User: The target is a putative tail fiber protein, possibly just one domain of it, and the binder is a nanobody.

Target: MAFEQWGINSAGNNGSEGESGWYAFPVNFNSACFALFCGLRNTDTNNPTNYDSEVQPRNWTTTKFNVYKQNYGGNPWFGSFIWFAIGR

Starting nanobody: QVQLQESGGGSVQAGGSLRLSCVASGSISGIHDTDWYRQAPGKQRELVAGININGVIDYGDFVKGRFTISRDNAKNTVYLQMDSLKPEDTAVYYCAAIVFREGGYQDTYWGHGTQVTVSS

Predicted complex (target, then binder):
Amino acid sequence: MAFEQWGINSAGNNGSEGESGWYAFPVNFNSACFALFCGLRNTDTNNPTNYDSEVQPRNWTTTKFNVYKQNYGGNPWFGSFIWFAIGR
Amino acid sequence: QVQLQESGGGSVQAGGSLRLSCVASGSISGIHDTDWYRQAPGKQRELVAGININGVIDYGDFVKGRFTISRDNAKNTVYLQMDSLKPEDTAVYYCAAIVFREGGYQDTYWGHGTQVTVSS
């Protein structure tokens, strides 16, 4: 039986594009993670239109996942992101 | 807060072995994962091995049976046994611990690292 899990994680505000460290799934998938979805929370209260970045699903196992931090503009803020995974 | 201290690094000839230790202290009951990372000069930090609260172990692809992670809960210590070492394993090795907090958050705590140098 497939199941879902979700969370919210800091992606950091280090200014660098690149692969993140690994985040844990709160519950192990038994056989596979099928899909991971991520979305940045735009938390800029002063200039929300400058949030030209995203967090992209990258790698995952049954216990862990990581993301790629992508900056499309001059503001390297990544803040926090929400995620949702489905697997079994 | 979780504090992590690595030890066991040093210099060794290619083909040799080292055992790294990571001792955890502080608020350790909340640790979900304890992981080893490494970082060579000019490269990004990469996952070497991890062990979670359920005893599930992950290894980085490059490990391929040469390294073994283990845990001694009585000593709050996670070990990395490194066998068949190669010059490309030269790096600073870091211990990291993942702790879940309320609201779906997780935090990662890092040790200071221990140098491993493998000469040909």

Where is the site?

Expert: It spans the target's strand residues Gly7 to Ser10 and Lys64, and loop residues Glu19, Gly21 to Pro26, Asn28, Arg41 and Thr63. Numbering is sequential along each chain, with no antibody scheme. All structures and outcomes here are computed, and none is measured. Each variant is compared with the parent, the best design up to that point.

User: The binder's Gln106, in CDR3, packs against the target's Asn9 and Tyr23 and hydrogen-bonds to the Ala24 backbone. What does Q106V do?

Expert: The variant ranks far lower, and no reliable pose emerges. Valine is shorter and has no amide, so it probably cannot replace that bond.

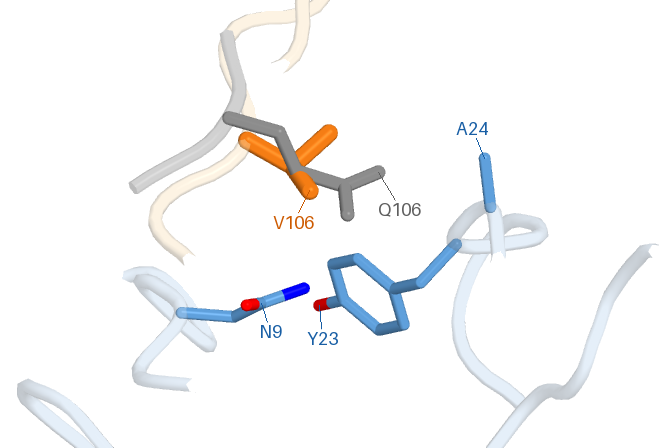
Q106V overlaid on the parent's pose near Asn9, Tyr23 and Ala24, with the old side chain gray, the new one orange and target residues blue. Each close-up shows one of several predicted models, with close polar atoms joined by dashes; the text counts only contacts that most of the models share.

User: Asn52, in CDR2, hydrogen-bonds to the target's Asn28. How does N52L fare?

Expert: It ranks much lower, with the binder's placement uncertain. Leucine is similar in size but nonpolar, which suggests that the hydrogen bond matters.

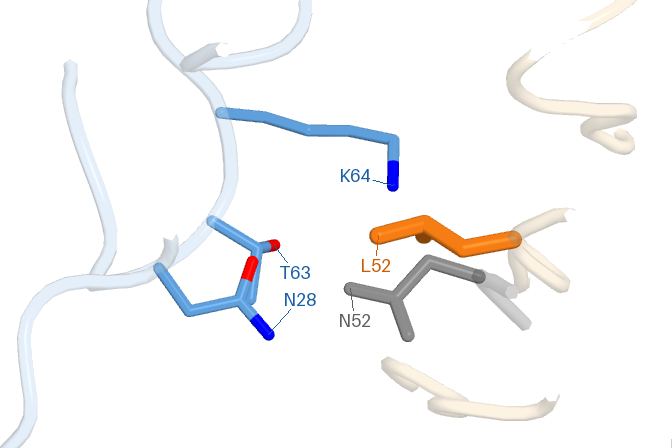
N52L with the target's Asn28, Thr63 and Lys64.

User: What about Y105Q? That CDR3 tyrosine rests against the target's Ile8.

Expert: This one ranks lower. Glutamine only grazes Ile8, and likely lacks the broad face that a ring offers a hydrophobic neighbor.

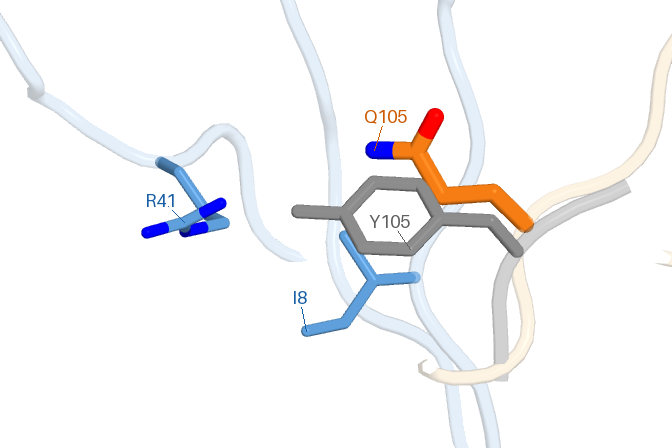
Y105Q with the target's Ile8 and Arg41.

User: Phe100, also in CDR3, lies against the target's Ala24 and Pro26. What happens with F100P?

Expert: The design ranks far lower and has no dependable pose. Proline has little reach and restricts the backbone, so it may both lose the packing and distort the loop.

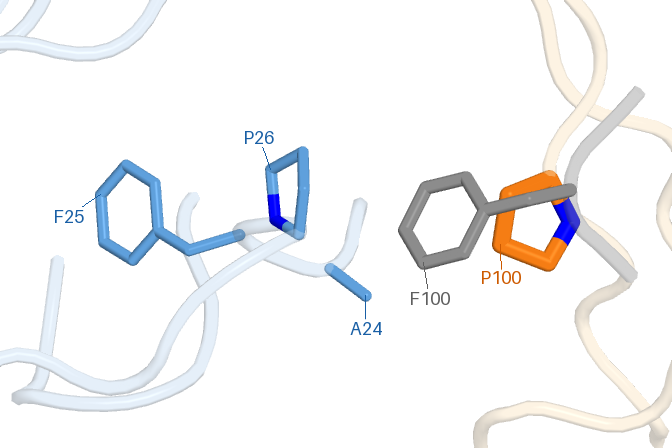
F100P overlaid on the parent's pose near the target's Ala24, Phe25 and Pro26.

User: In CDR2, Asp58 hydrogen-bonds to the target's Thr63. How does D58S compare?

Expert: It ranks higher and becomes the parent. Serine hardly reaches Thr63, so the contacts do not explain the gain. Possibly the bond did not repay the cost of holding a charged group partly away from water.

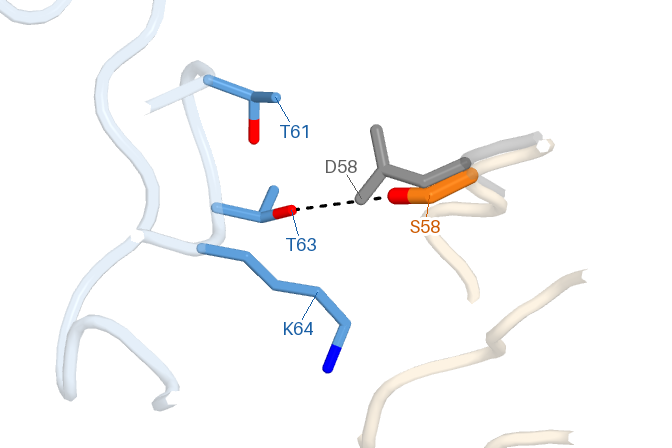
D58S with the target's Thr61, Thr63 and Lys64.

User: And F100Y, at the binder's ring that meets the target's Ala24 and Pro26?

Expert: That ranks far below the parent, with no trustworthy pose. The only addition is a hydroxyl, which may lack room or a polar partner on this nonpolar patch.

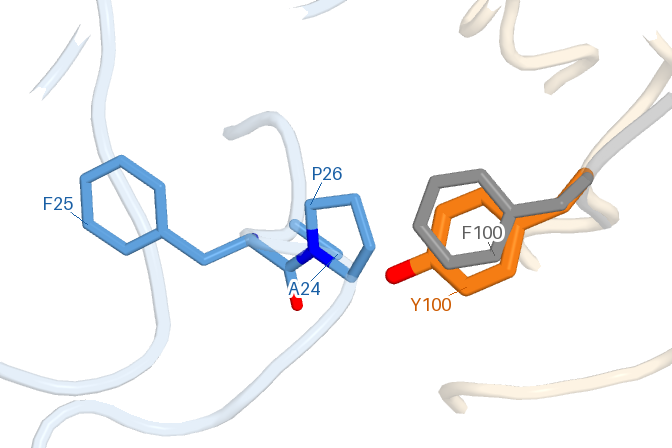
F100Y overlaid on the parent's pose near the target's Ala24, Phe25 and Pro26.

User: Ile98, in CDR3, packs against the target's Tyr23 and Ala24 in this parent. What does I98K do?

Expert: The variant ranks much lower, and the complex is poorly defined. Lysine would bring a charge into a nonpolar contact, and might also be repelled by the target's nearby Lys64.

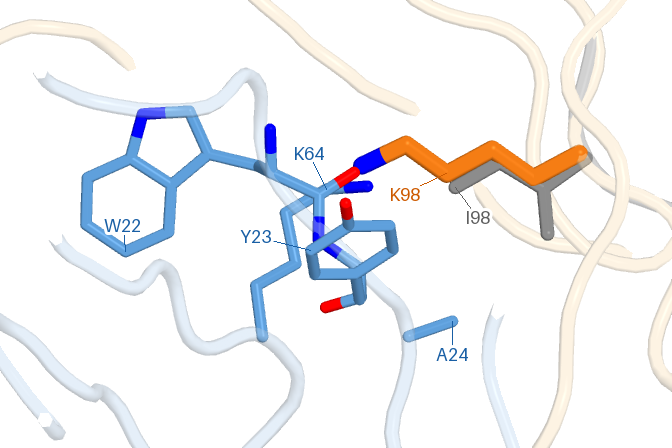
I98K overlaid on the parent's pose near the target's Trp22, Tyr23, Ala24 and Lys64.

User: What if that isoleucine, against the same two residues, becomes aromatic with I98F?

Expert: It too ranks far lower, without a convincing pose. Hydrophobicity alone seems insufficient, and the space may suit only a compact side chain.

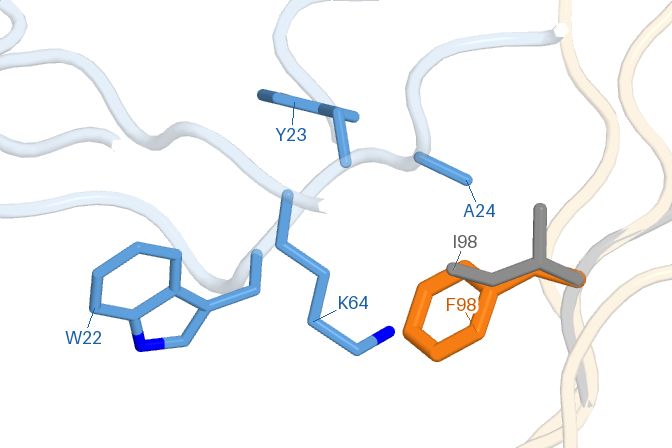
I98F overlaid on the parent's pose near the target's Trp22, Tyr23, Ala24 and Lys64.

User: How about F100I, replacing the phenylalanine that covers the target's Ala24 and Pro26?

Expert: This variant ranks higher, so it is the new parent, carrying D58S as well. Ile100 packs on Pro26 alone, and the binder's His32 now rests on Pro26 too. The binder's Gln106 loses its packing on the target's Tyr23 but gains a hydrogen bond to Asn9 and a backbone-to-backbone bond with Ser10. A smaller nonpolar side chain may let the loops settle closer, without proline's backbone constraint or tyrosine's hydroxyl.

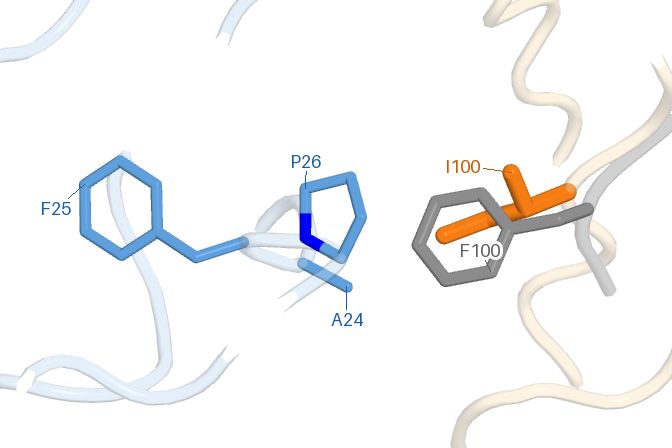
F100I with the target's Ala24, Phe25 and Pro26.

User: Asp33, in CDR1, forms a salt bridge with the target's Lys64. What comes of D33Y?

Expert: It ranks far lower, and the prediction finds no secure placement. Tyrosine removes the negative charge and adds bulk, and either could be responsible.

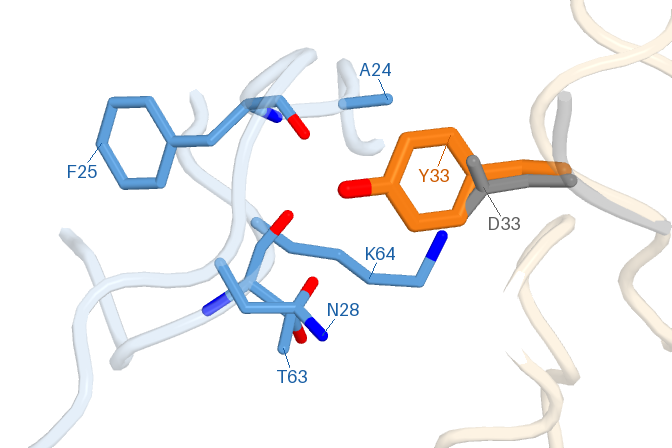
D33Y overlaid on the parent's pose near the target's Ala24, Phe25, Asn28, Thr63 and Lys64.

User: And D33F, at the same partner of Lys64?

Expert: Again the design ranks much lower, with no reliable pose. The result is alike with or without a hydroxyl. That fits a need for the salt bridge, though these two rings cannot separate charge from size.

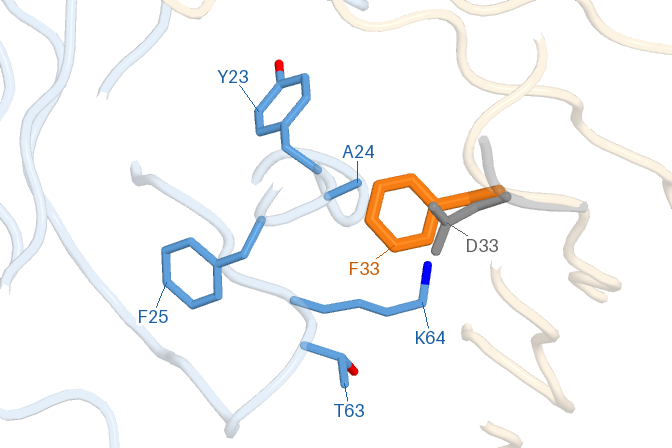
D33F overlaid on the parent's pose near the target's Tyr23, Ala24, Phe25, Thr63 and Lys64.

User: The binder's Tyr105 still leans on the target's Ile8. What does Y105W do?

Expert: It ranks about level with the parent, which keeps tyrosine. Tryptophan also packs on Ile8. Taken with the glutamine result, this suggests that an aromatic face is useful but a larger one adds little.

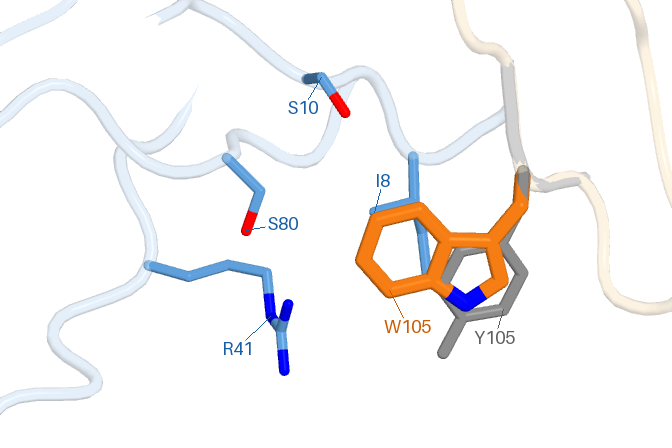
Y105W with the target's Ile8, Ser10, Arg41 and Ser80.

User: What about N52Y, at the binder's asparagine that hydrogen-bonds to the target's Asn28?

Expert: The variant ranks far lower, its pose uncertain. Tyrosine can form hydrogen bonds, but its hydroxyl sits much farther out. Since leucine also fared poorly, the position seems to need a side chain that is both short and polar.

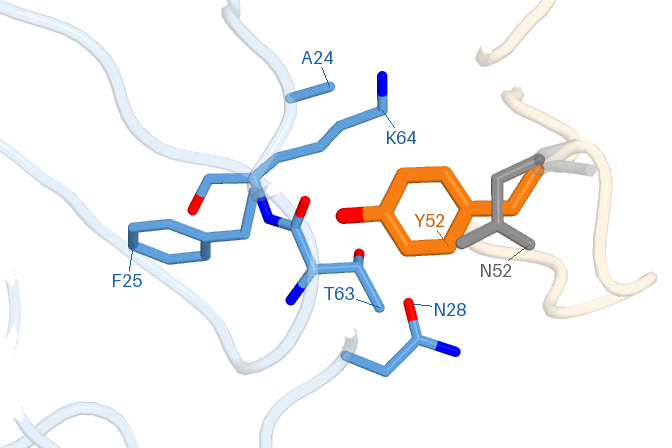
N52Y overlaid on the parent's pose near the target's Ala24, Phe25, Asn28, Thr63 and Lys64.

User: The binder's Gln106 now pairs backbones with the target's Ile8 and Ser10, hydrogen-bonds to Asn9 and the Ala24 backbone, and packs on Asn9 and Ala24. How does Q106V fare in this parent?

Expert: It ranks far lower here too, with no dependable pose. Valine could in principle keep the backbone pairing, so the loss in both parents points to glutamine's reach and amide.

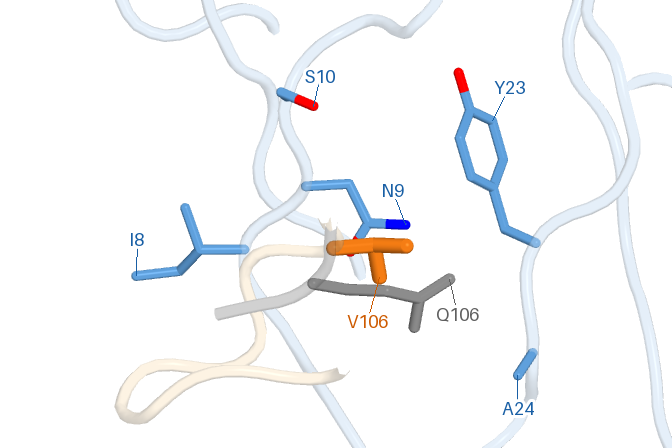
Q106V overlaid on the parent's pose near the target's Ile8, Asn9, Ser10, Tyr23 and Ala24.

User: Asn54, in CDR2, hydrogen-bonded to the target's Asn28 at the start but only brushes it in this parent. What happens with N54D?

Expert: The ranking is essentially unchanged, and the parent stays. Asp54 hydrogen-bonds to Asn28 and the binder's Ser58 packs on the target's Lys64, but Gln106 loses its backbone bond with the target's Ser10. The gains and the loss may cancel.

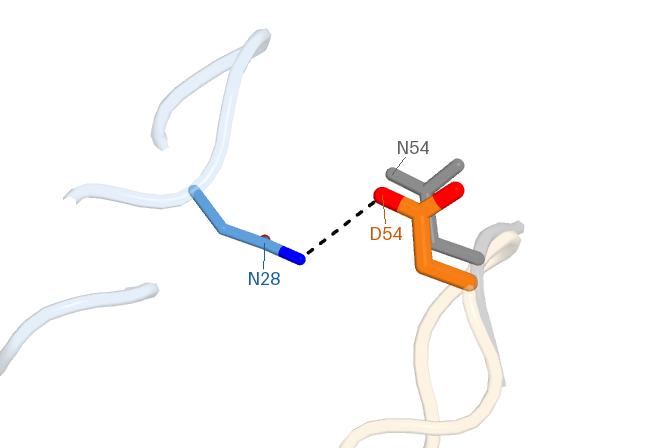
N54D with the target's Asn28.

User: The binder's own Ile28, in CDR1, makes no steady contact with the target. What does I28T do?

Expert: It ranks about the same and is not kept. Threonine makes no lasting contact either, so the added polarity probably has little bearing on the interface.

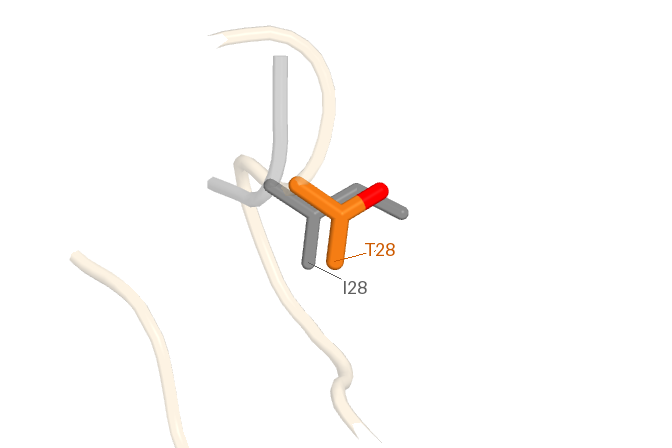
I28T, with no target residue close enough to be drawn.

User: And G30S? That CDR1 glycine also has no consistent partner on the target.

Expert: The variant ranks on a par with the parent, which is retained. Serine likewise stays out of steady contact, and the loop appears to tolerate a small side chain here.

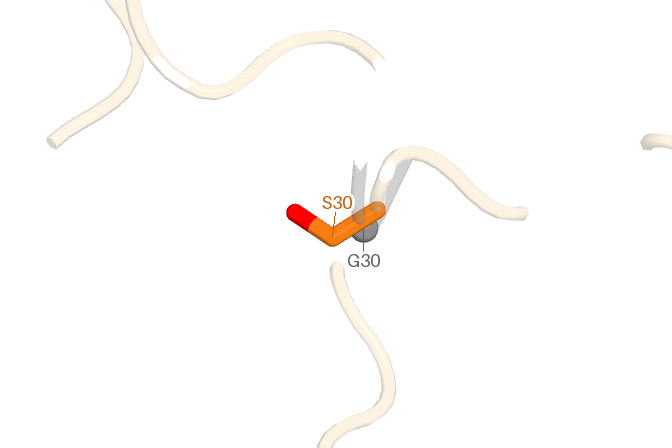
G30S, with no target residue near enough to be shown.

User: Which design is best overall?

Expert: The one carrying D58S and F100I. It ranks far higher than the start, although its predicted interface is only moderately confident.

Its sequence: QVQLQESGGGSVQAGGSLRLSCVASGSISGIHDTDWYRQAPGKQRELVAGININGVISYGDFVKGRFTISRDNAKNTVYLQMDSLKPEDTAVYYCAAIVIREGGYQDTYWGHGTQVTVSS

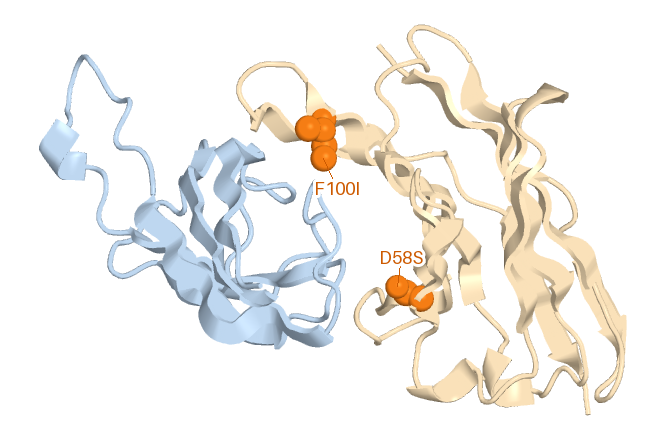
The whole final complex, with the target pale blue, the binder pale orange and the side chains that differ from the start as orange spheres.

User: What does this target want from a binder?

Expert: The predictions favor a CDR3 that lies along the target's Ile8 to Ser10 strand, held by backbone bonds from Gly104 and Gln106. They favor glutamine at 106, reaching the target's Asn9 and Ala24, and an aromatic ring at 105, against Ile8. Compact nonpolar side chains suit the target's Tyr23 to Pro26 stretch, with isoleucine preferred at binder positions 98 and 100.

On the polar side, they favor the binder's Asp33 facing the target's Lys64, and its short Asn52 facing the target's Asn28. Serine is preferred to aspartate at 58, while the changes tried at binder positions 28, 30 and 54 make little difference.

Other contacts are present but are never varied. The binder's Asp35 also forms a salt bridge with Lys64, its framework Tyr37 and Leu47 pack on Trp22, its Val56 meets Thr63, and its His32 meets Pro26.

The predictions argue against rings at 33, leucine or tyrosine at 52, lysine or phenylalanine at 98, proline or tyrosine at 100, glutamine at 105 and valine at 106.